# Reading a nanobody interface, one side chain at a time

The target is a DUF5659 domain-containing protein from unclassified Candidatus Dependentiae, or possibly one domain of it. The site consists of helical surfaces and an adjoining loop, and the binder is a nanobody of 119 residues.

Target sequence: MQCQYYQAIVDVPHTWFVCGILRNEDNLVFERTLETDPRILEFFVTAEQEAEFLDLMHYFISCGYLESLQKMENRLCC

Starting binder sequence: QVQLVESGGGLVQAGGTLKLSCAASGSMSSMSLTAWYRQAPGKQRELVASIIIDKFIYYADSVKGRFTISKDNAENTLYLRMNSLKPEDTAVYYCKALYIYYHGQESYWGQGTQVTVSS

Predicted complex (target, then binder):
């Protein structure tokens, strides 16, 4: 399975922009808030799209919209 | 409030080239995401190409290397240049523009322009 998993802390006042972009860019990434902590976003991305996803994530980090982006063990994808 | 008008569709032989245009009645530079979608008969509408925040460009795998999205903020126009067209590219092509603001988002769609690729 080539699905990669990431988490990041979102700057809560900018959640609307980050999620607005990602939810409207079909086929790049699926994101959602963590049930236990709404300041944390989970990201599910294919290996084929991972480089493009990281380019956008690093842009959000440079703007201060995200921080602490971490690649993690995928507990929901194969 | 924003109107999008597509043009440039038509009938073309396989291997041919078309350039689609989408003229916007509002400022293209203030749009968070602009995109081309397409819908073939009996299929779901699918993303073809997008520009995010005037900086990130993404393509569907099926069109990578053949199609080019661009926009001209001075002319408020989004473009799709389609090279090496195939019969499977036959579809209605739609322009999409997205504004994202603090308490919501607004998306606008054009009426569509037909592209037909004959074998």
């Amino acid at each position: 399975m080539q699905c990669q998993y990431y988490q990041a802390i979102v700057d809560v006042p900018h959640t609307w922009f980050v999620c607005g972009i990602l939810r409207n860019e079909d086929n790049l990434v699926f994101e959602r808030t963590l049930e236990t902590d709404p300041r944390i976003l989970e990201f599910f991305v294919t290996a084929e799209q991972e480089a493009e996803f990281l380019d956008l994530m690093h842009y959000f980090i440079s703007c201060g919209y995200l921080e602490s982006l971490q690649k993690m063990e995928n507990r929901l994808c194969c | 409030q924003v109107q999008l008008v597509e043009s440039g569709g038509g009938l073309v032989q396989a291997g041919g080239t078309l350039k689609l245009s989408c003229a916007a009645s509002g400022s293209m530079s203030s749009m968070s995401l602009t995109a081309w979608y397409r819908q073939a008969p009996g299929k779901q509408r699918e993303l073809v190409a997008s520009i995010i925040i005037d900086k990130f460009i993404y393509y569907a795998d099926s069109v990578k290397g053949r199609f080019t999205i661009s926009k001209d903020n001075a002319e408020n126009t989004l473009y799709l240049r389609m090279n090496s067209l195939k019969p499977e590219d036959t579809a209605v092509y739609y322009c999409k523009a997205l504004y994202i603001y603090y308490h919501g988002q607004e998306s606008y769609w054009g009426q569509g322009t037909q592209v037909t690729v004959s074998s």

Structures and binding effects alike come from a computer model, and none is measured. Numbering runs sequentially along each chain and follows no antibody scheme. Each design makes one change to the parent sequence, meaning the best sequence so far.

## CDR1 and the surface around target Y59

Q: Does L33→A reduce binding to the target?

A: Yes, it reduces predicted binding. In the parent sequence, L33 of CDR1 rests against target N24 and E25, where a helix runs into the loop. Alanine probably cannot reach that far, but the model finds no reliable placement for this design, so its contacts are unknown.

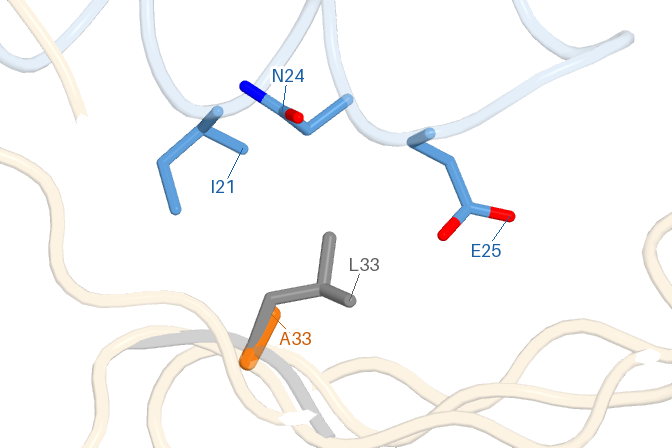
L33→A is overlaid on the parent's pose, with the old side chain gray, the new one orange and target I21, N24 and E25 blue. In every panel, a dashed line is a polar contact in that particular model; the text counts only contacts that most of the models share.

Q: If the binder carried F56→G, would its binding get stronger?

A: No, it is predicted to weaken instead. The ring of F56, in CDR2, lies against target D55, L56 and Y59. Glycine removes that ring and makes the backbone more flexible. Either could matter, though the resulting pose is too uncertain to tell.

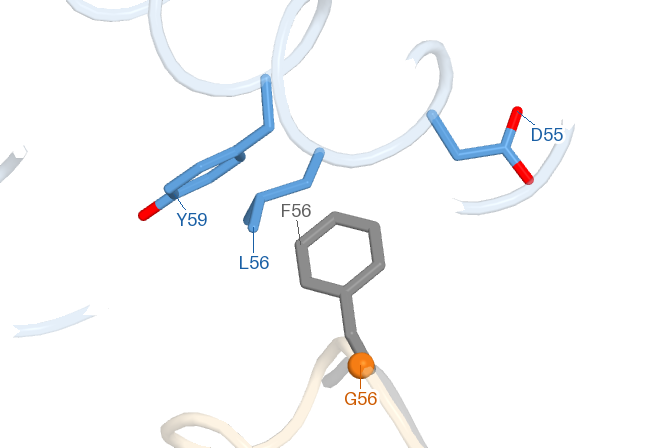
F56→G is overlaid on the parent's pose beside target D55, L56 and Y59.

Q: Suppose K55→R were present. Would the nanobody become a poorer binder?

A: No, it is predicted to be about as good as before. At this CDR2 position, lysine and arginine both lean on target Y59, and one long, positive side chain apparently stands in for the other. The parent sequence keeps K55.

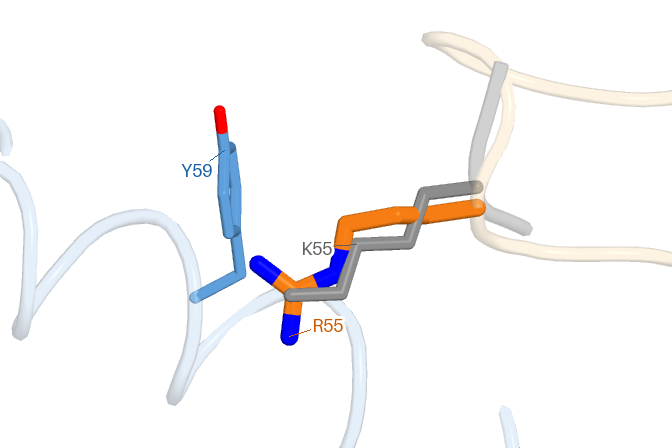
K55→R is shown beside target Y59.

Q: Would you expect L33→V to help this binder engage the target?

A: No, it is expected to hinder engagement. Valine is hydrophobic like leucine, but shorter and branched nearer the backbone, so it may miss the contacts with target N24 and E25. There is no dependable pose to confirm this.

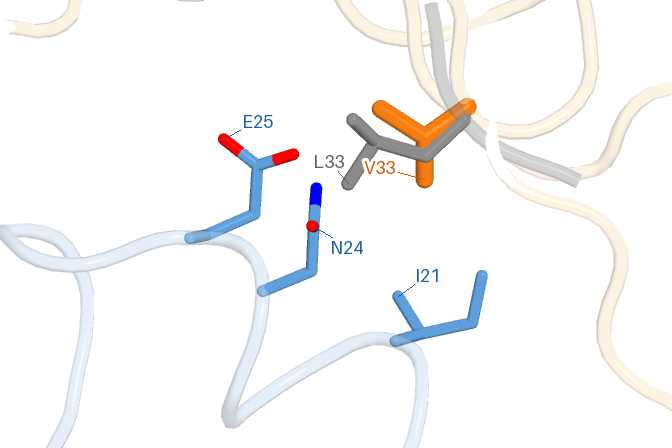
L33→V is shown with target I21, N24 and E25.

## CDR2 between the acidic and hydrophobic patches

Q: In the computational model, does Y58→R tighten or loosen the complex?

A: It tightens the modelled complex. Y58 of CDR2 touches target E25, L28 and E52 and hydrogen-bonds to the E52 backbone. Arginine touches the same three residues, forms salt bridges with both glutamates, and hydrogen-bonds to target Q49 and the backbone of D26 and N27. Binder K64 loses its salt bridge to target E52, but a positive group with several hydrogen-bond donors seems to more than repay that loss. R58 joins the parent sequence.

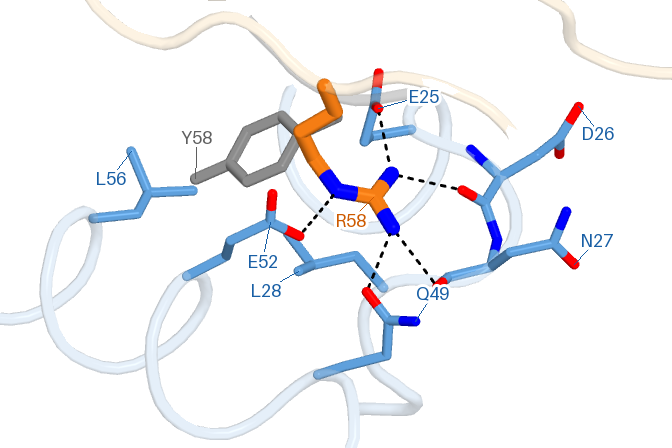
Y58→R is shown among target E25, D26, N27, L28, Q49 and E52.

Q: Is it true, as my colleague thinks, that the I53→L design binds more poorly than the parent sequence?

A: No, it is predicted to bind more strongly. I53 of CDR2 sits against target F17 and Y59. Leucine keeps both and also reaches target I21, which binder I52 gives up. With its branch one carbon farther out, it probably fits this hydrophobic patch better. L53 is carried forward.

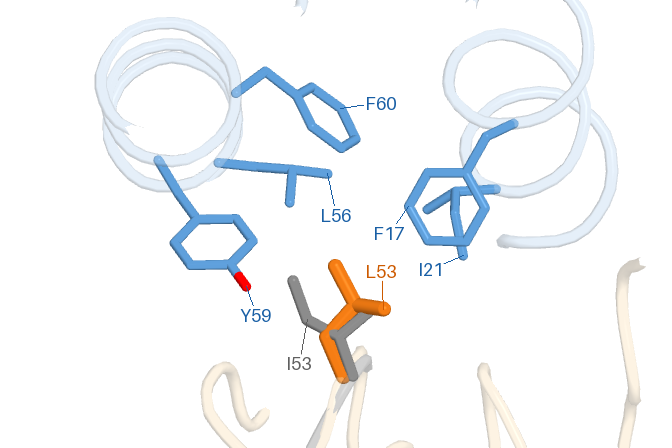
I53→L is shown with target F17, I21, L56, Y59 and F60.

Q: With R58 and L53 in place, does K55→R reduce binding?

A: No, predicted binding holds. Either side chain again lies along target Y59, and the nearby changes give arginine no evident advantage. K55 stays.

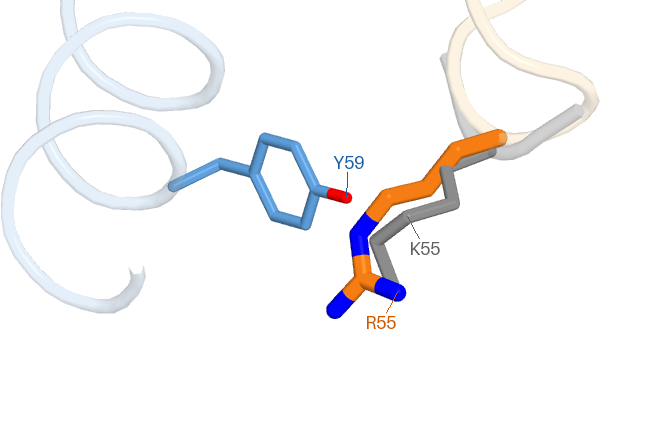
K55→R is drawn next to target Y59.

Q: If the binder carried F56→M, would its binding get stronger?

A: No, it is predicted to weaken sharply. Methionine keeps target D55 and L56 and picks up E52, but loses Y59. Binder I52 regains target I21. A flexible chain appears to be a poor substitute for a broad, rigid ring on this helix.

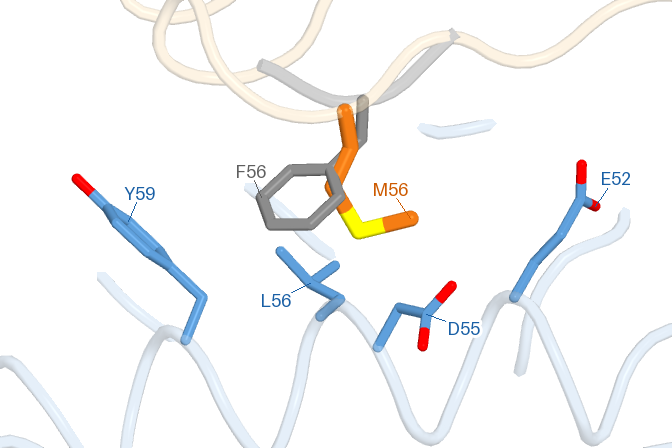
F56→M is shown with target E52, D55, L56 and Y59.

## Around the target's helix-to-loop junction

Q: Suppose L33→Q were present. Would the nanobody become a poorer binder?

A: Yes, a poorer one in the prediction. Glutamine replaces leucine's packing with hydrogen bonds to target E25 and the N24 backbone, and binder R58 stops packing against E25. Polar groups must shed water to form such bonds, which may cancel their benefit. Together with alanine and valine, this suggests that both leucine's reach and its nonpolar character matter.

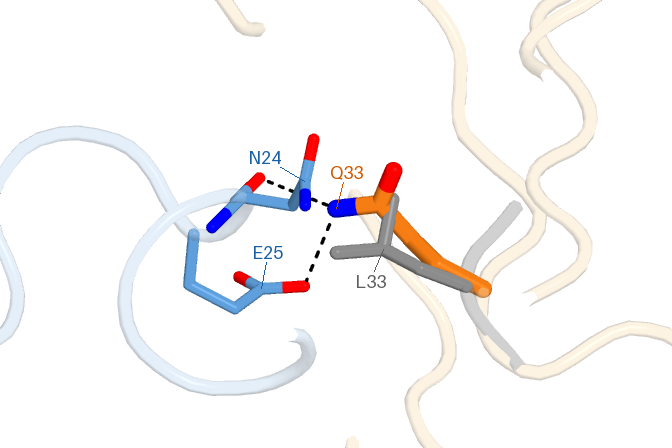
L33→Q is shown beside target N24 and E25.

Q: Would you expect L53→A to help this binder engage the target?

A: No, it is expected to hinder engagement severely. Alanine loses target F17 and I21 and only grazes Y59. Although binder I52 picks up I21, binder L33 leaves target E25, and binder Y37 and R58 lose their hydrogen bonds to target D26. Vacating the hydrophobic patch seems to unsettle the loop contacts too.

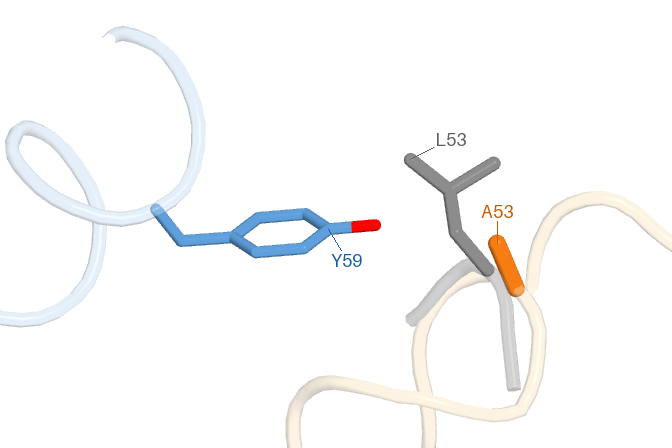
L53→A is shown near target Y59, with the parent overlaid on the new pose.

Q: In the computational model, does L98→N tighten or loosen the complex?

A: It loosens the modelled complex considerably. L98 of CDR3 rests on target N24, and asparagine keeps that contact while adding a hydrogen bond. However, binder L33 and R58 no longer pack against target E25, and R58 loses its bond to the target N27 backbone. The new bond apparently comes at the expense of the surrounding fit.

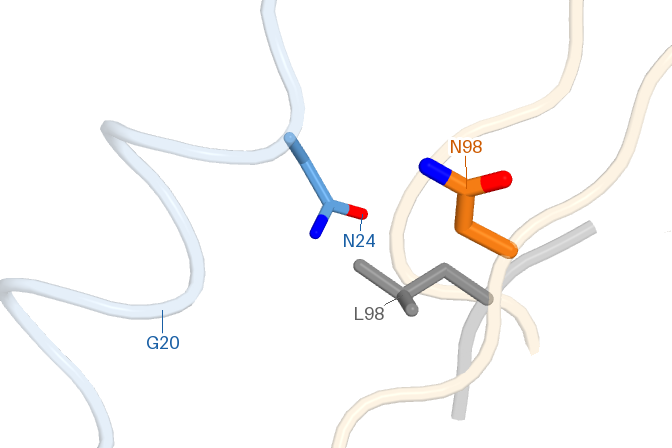
L98→N is shown with target G20 and N24.

Q: My colleague thinks the R58→L design binds more poorly than the parent sequence. Is that so?

A: Yes, the prediction sides with your colleague, by a wide margin. Leucine still touches target L28 and E52, but can form none of arginine's salt bridges or side-chain hydrogen bonds. Binder I52 gains target I21 and L56 without rescuing the design, which suggests that the polar network is what makes R58 valuable.

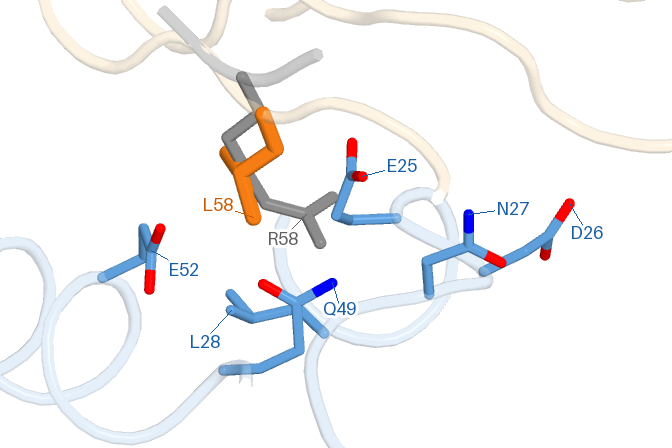
R58→L is shown among target E25, D26, N27, L28, Q49 and E52.

Q: Does I52→K reduce binding to the target?

A: Yes, it greatly reduces predicted binding. I52 of CDR2 lies against target E25, whereas lysine forms a salt bridge with target D26. Binder Y37 loses its hydrogen bond to that aspartate, and binder R58 loses its packing on target E25 and its bond to the N27 backbone. The added charge may disrupt an arrangement that already serves the loop well.

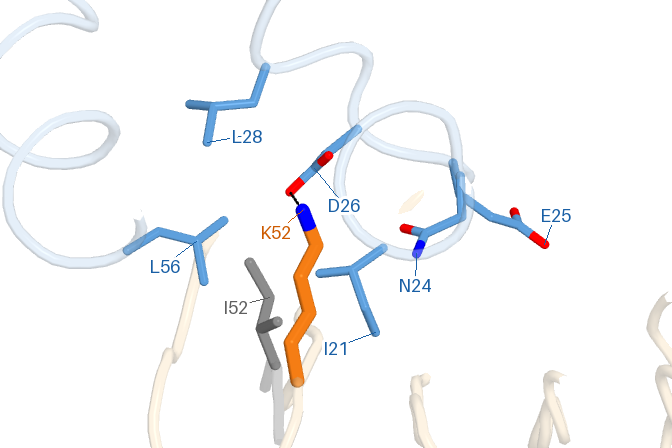
I52→K is shown with target I21, N24, E25, D26, L28 and L56.

## The aromatic residues of the target helices

Q: If the binder carried K55→V, would its binding get stronger?

A: No, it is predicted to become much weaker. Valine touches target Y59 just as lysine does, so the contacts do not explain the drop. Since arginine is tolerated, length or positive charge may matter.

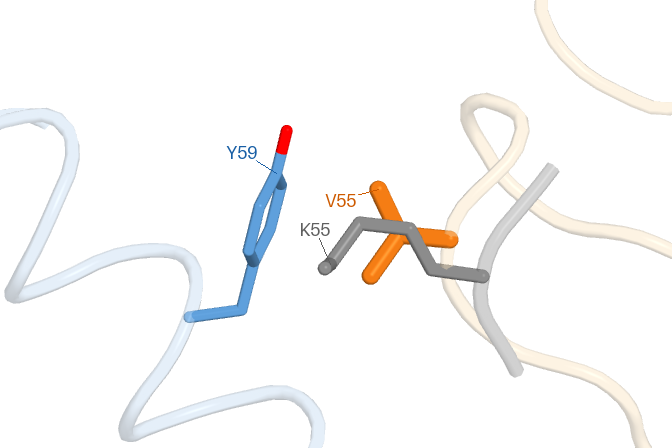
K55→V is shown beside target Y59.

Q: Suppose L53→F were present. Would the nanobody become a poorer binder?

A: Yes, a poorer one according to the model. Phenylalanine keeps target F17, I21 and Y59 and adds L56 and F60, while binder I52 gains target I21 and L56. The extra contacts do not account for a loss. Perhaps the ring is too bulky for a space that leucine fills comfortably.

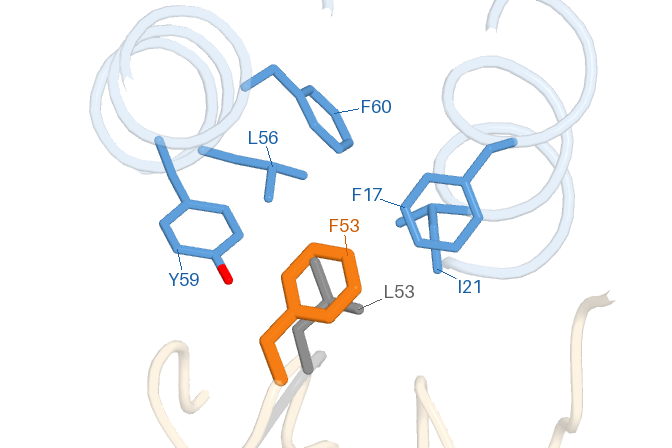
L53→F is shown with target F17, I21, L56, Y59 and F60.

Q: Would you expect Y101→D to help this binder engage the target?

A: Yes, it is expected to help. This CDR3 position only brushes target W16, whether it holds tyrosine or aspartate, so direct contacts offer no explanation. An effect on the shape of CDR3 is one possibility. D101 enters the parent sequence.

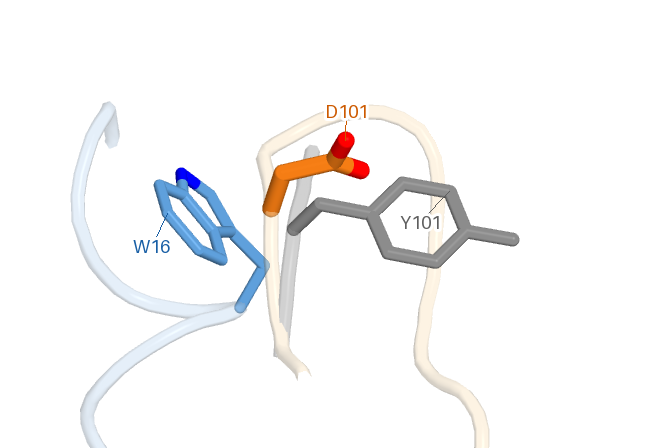
Y101→D is shown near target W16.

Q: In the computational model, does F56→G tighten or loosen the complex formed by this updated parent sequence?

A: It loosens the modelled complex greatly. Glycine loses target D55 and L56 and scarcely meets Y59. The binder seems to shift: its S32 and I52 reach target F17, its L33 trades target E25 for I21, and its Y37 lets go of target D26. The ring probably helps set the orientation of the whole binder, and F56 stays.

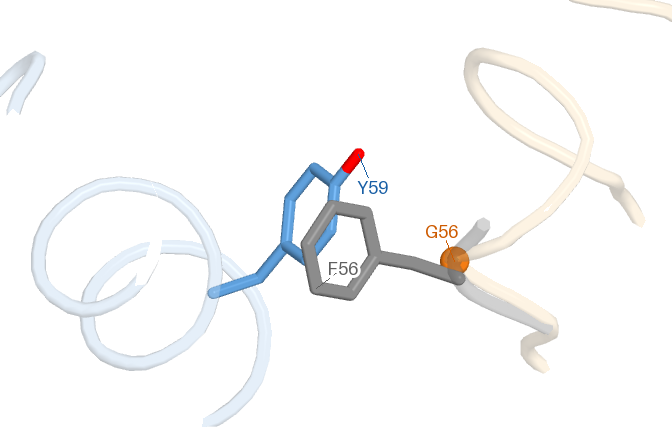
F56→G is shown near target Y59, with the parent overlaid on the new pose.

## The whole interface

The best design in the series carries Y58→R, I53→L and Y101→D. It is predicted to bind far better than the start, and its interface is modelled with confidence.

Final binder sequence: QVQLVESGGGLVQAGGTLKLSCAASGSMSSMSLTAWYRQAPGKQRELVASIILDKFIRYADSVKGRFTISKDNAENTLYLRMNSLKPEDTAVYYCKALYIDYHGQESYWGQGTQVTVSS

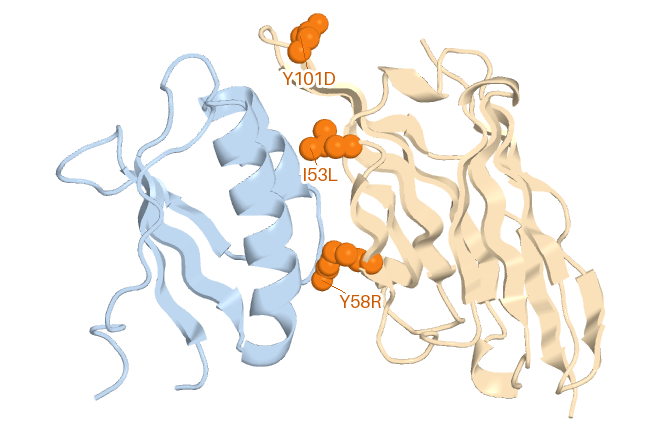
The final complex has the target in pale blue and the binder in pale orange, with side chains that differ from the start as orange spheres.

On the target's helices, the predictions favor hydrophobic side chains of a particular shape: leucine at binder position 53 against target F17, I21 and Y59, and phenylalanine at 56 against target D55, L56 and Y59. For the acidic patch at target E25 and E52, they favor arginine at binder position 58. Near target N24 and E25, they prefer the binder's nonpolar L33, I52 and L98 to the alternatives tried. They also favor lysine or arginine at binder position 55 and aspartate over tyrosine at 101, for reasons the contacts leave open.

The predictions argue against shrinking binder positions 33, 53, 55 or 56, enlarging 53 to phenylalanine, or making 58 nonpolar. They also discourage trading nonpolar side chains at 33, 52 or 98 for polar ones, even when a new hydrogen bond or salt bridge forms.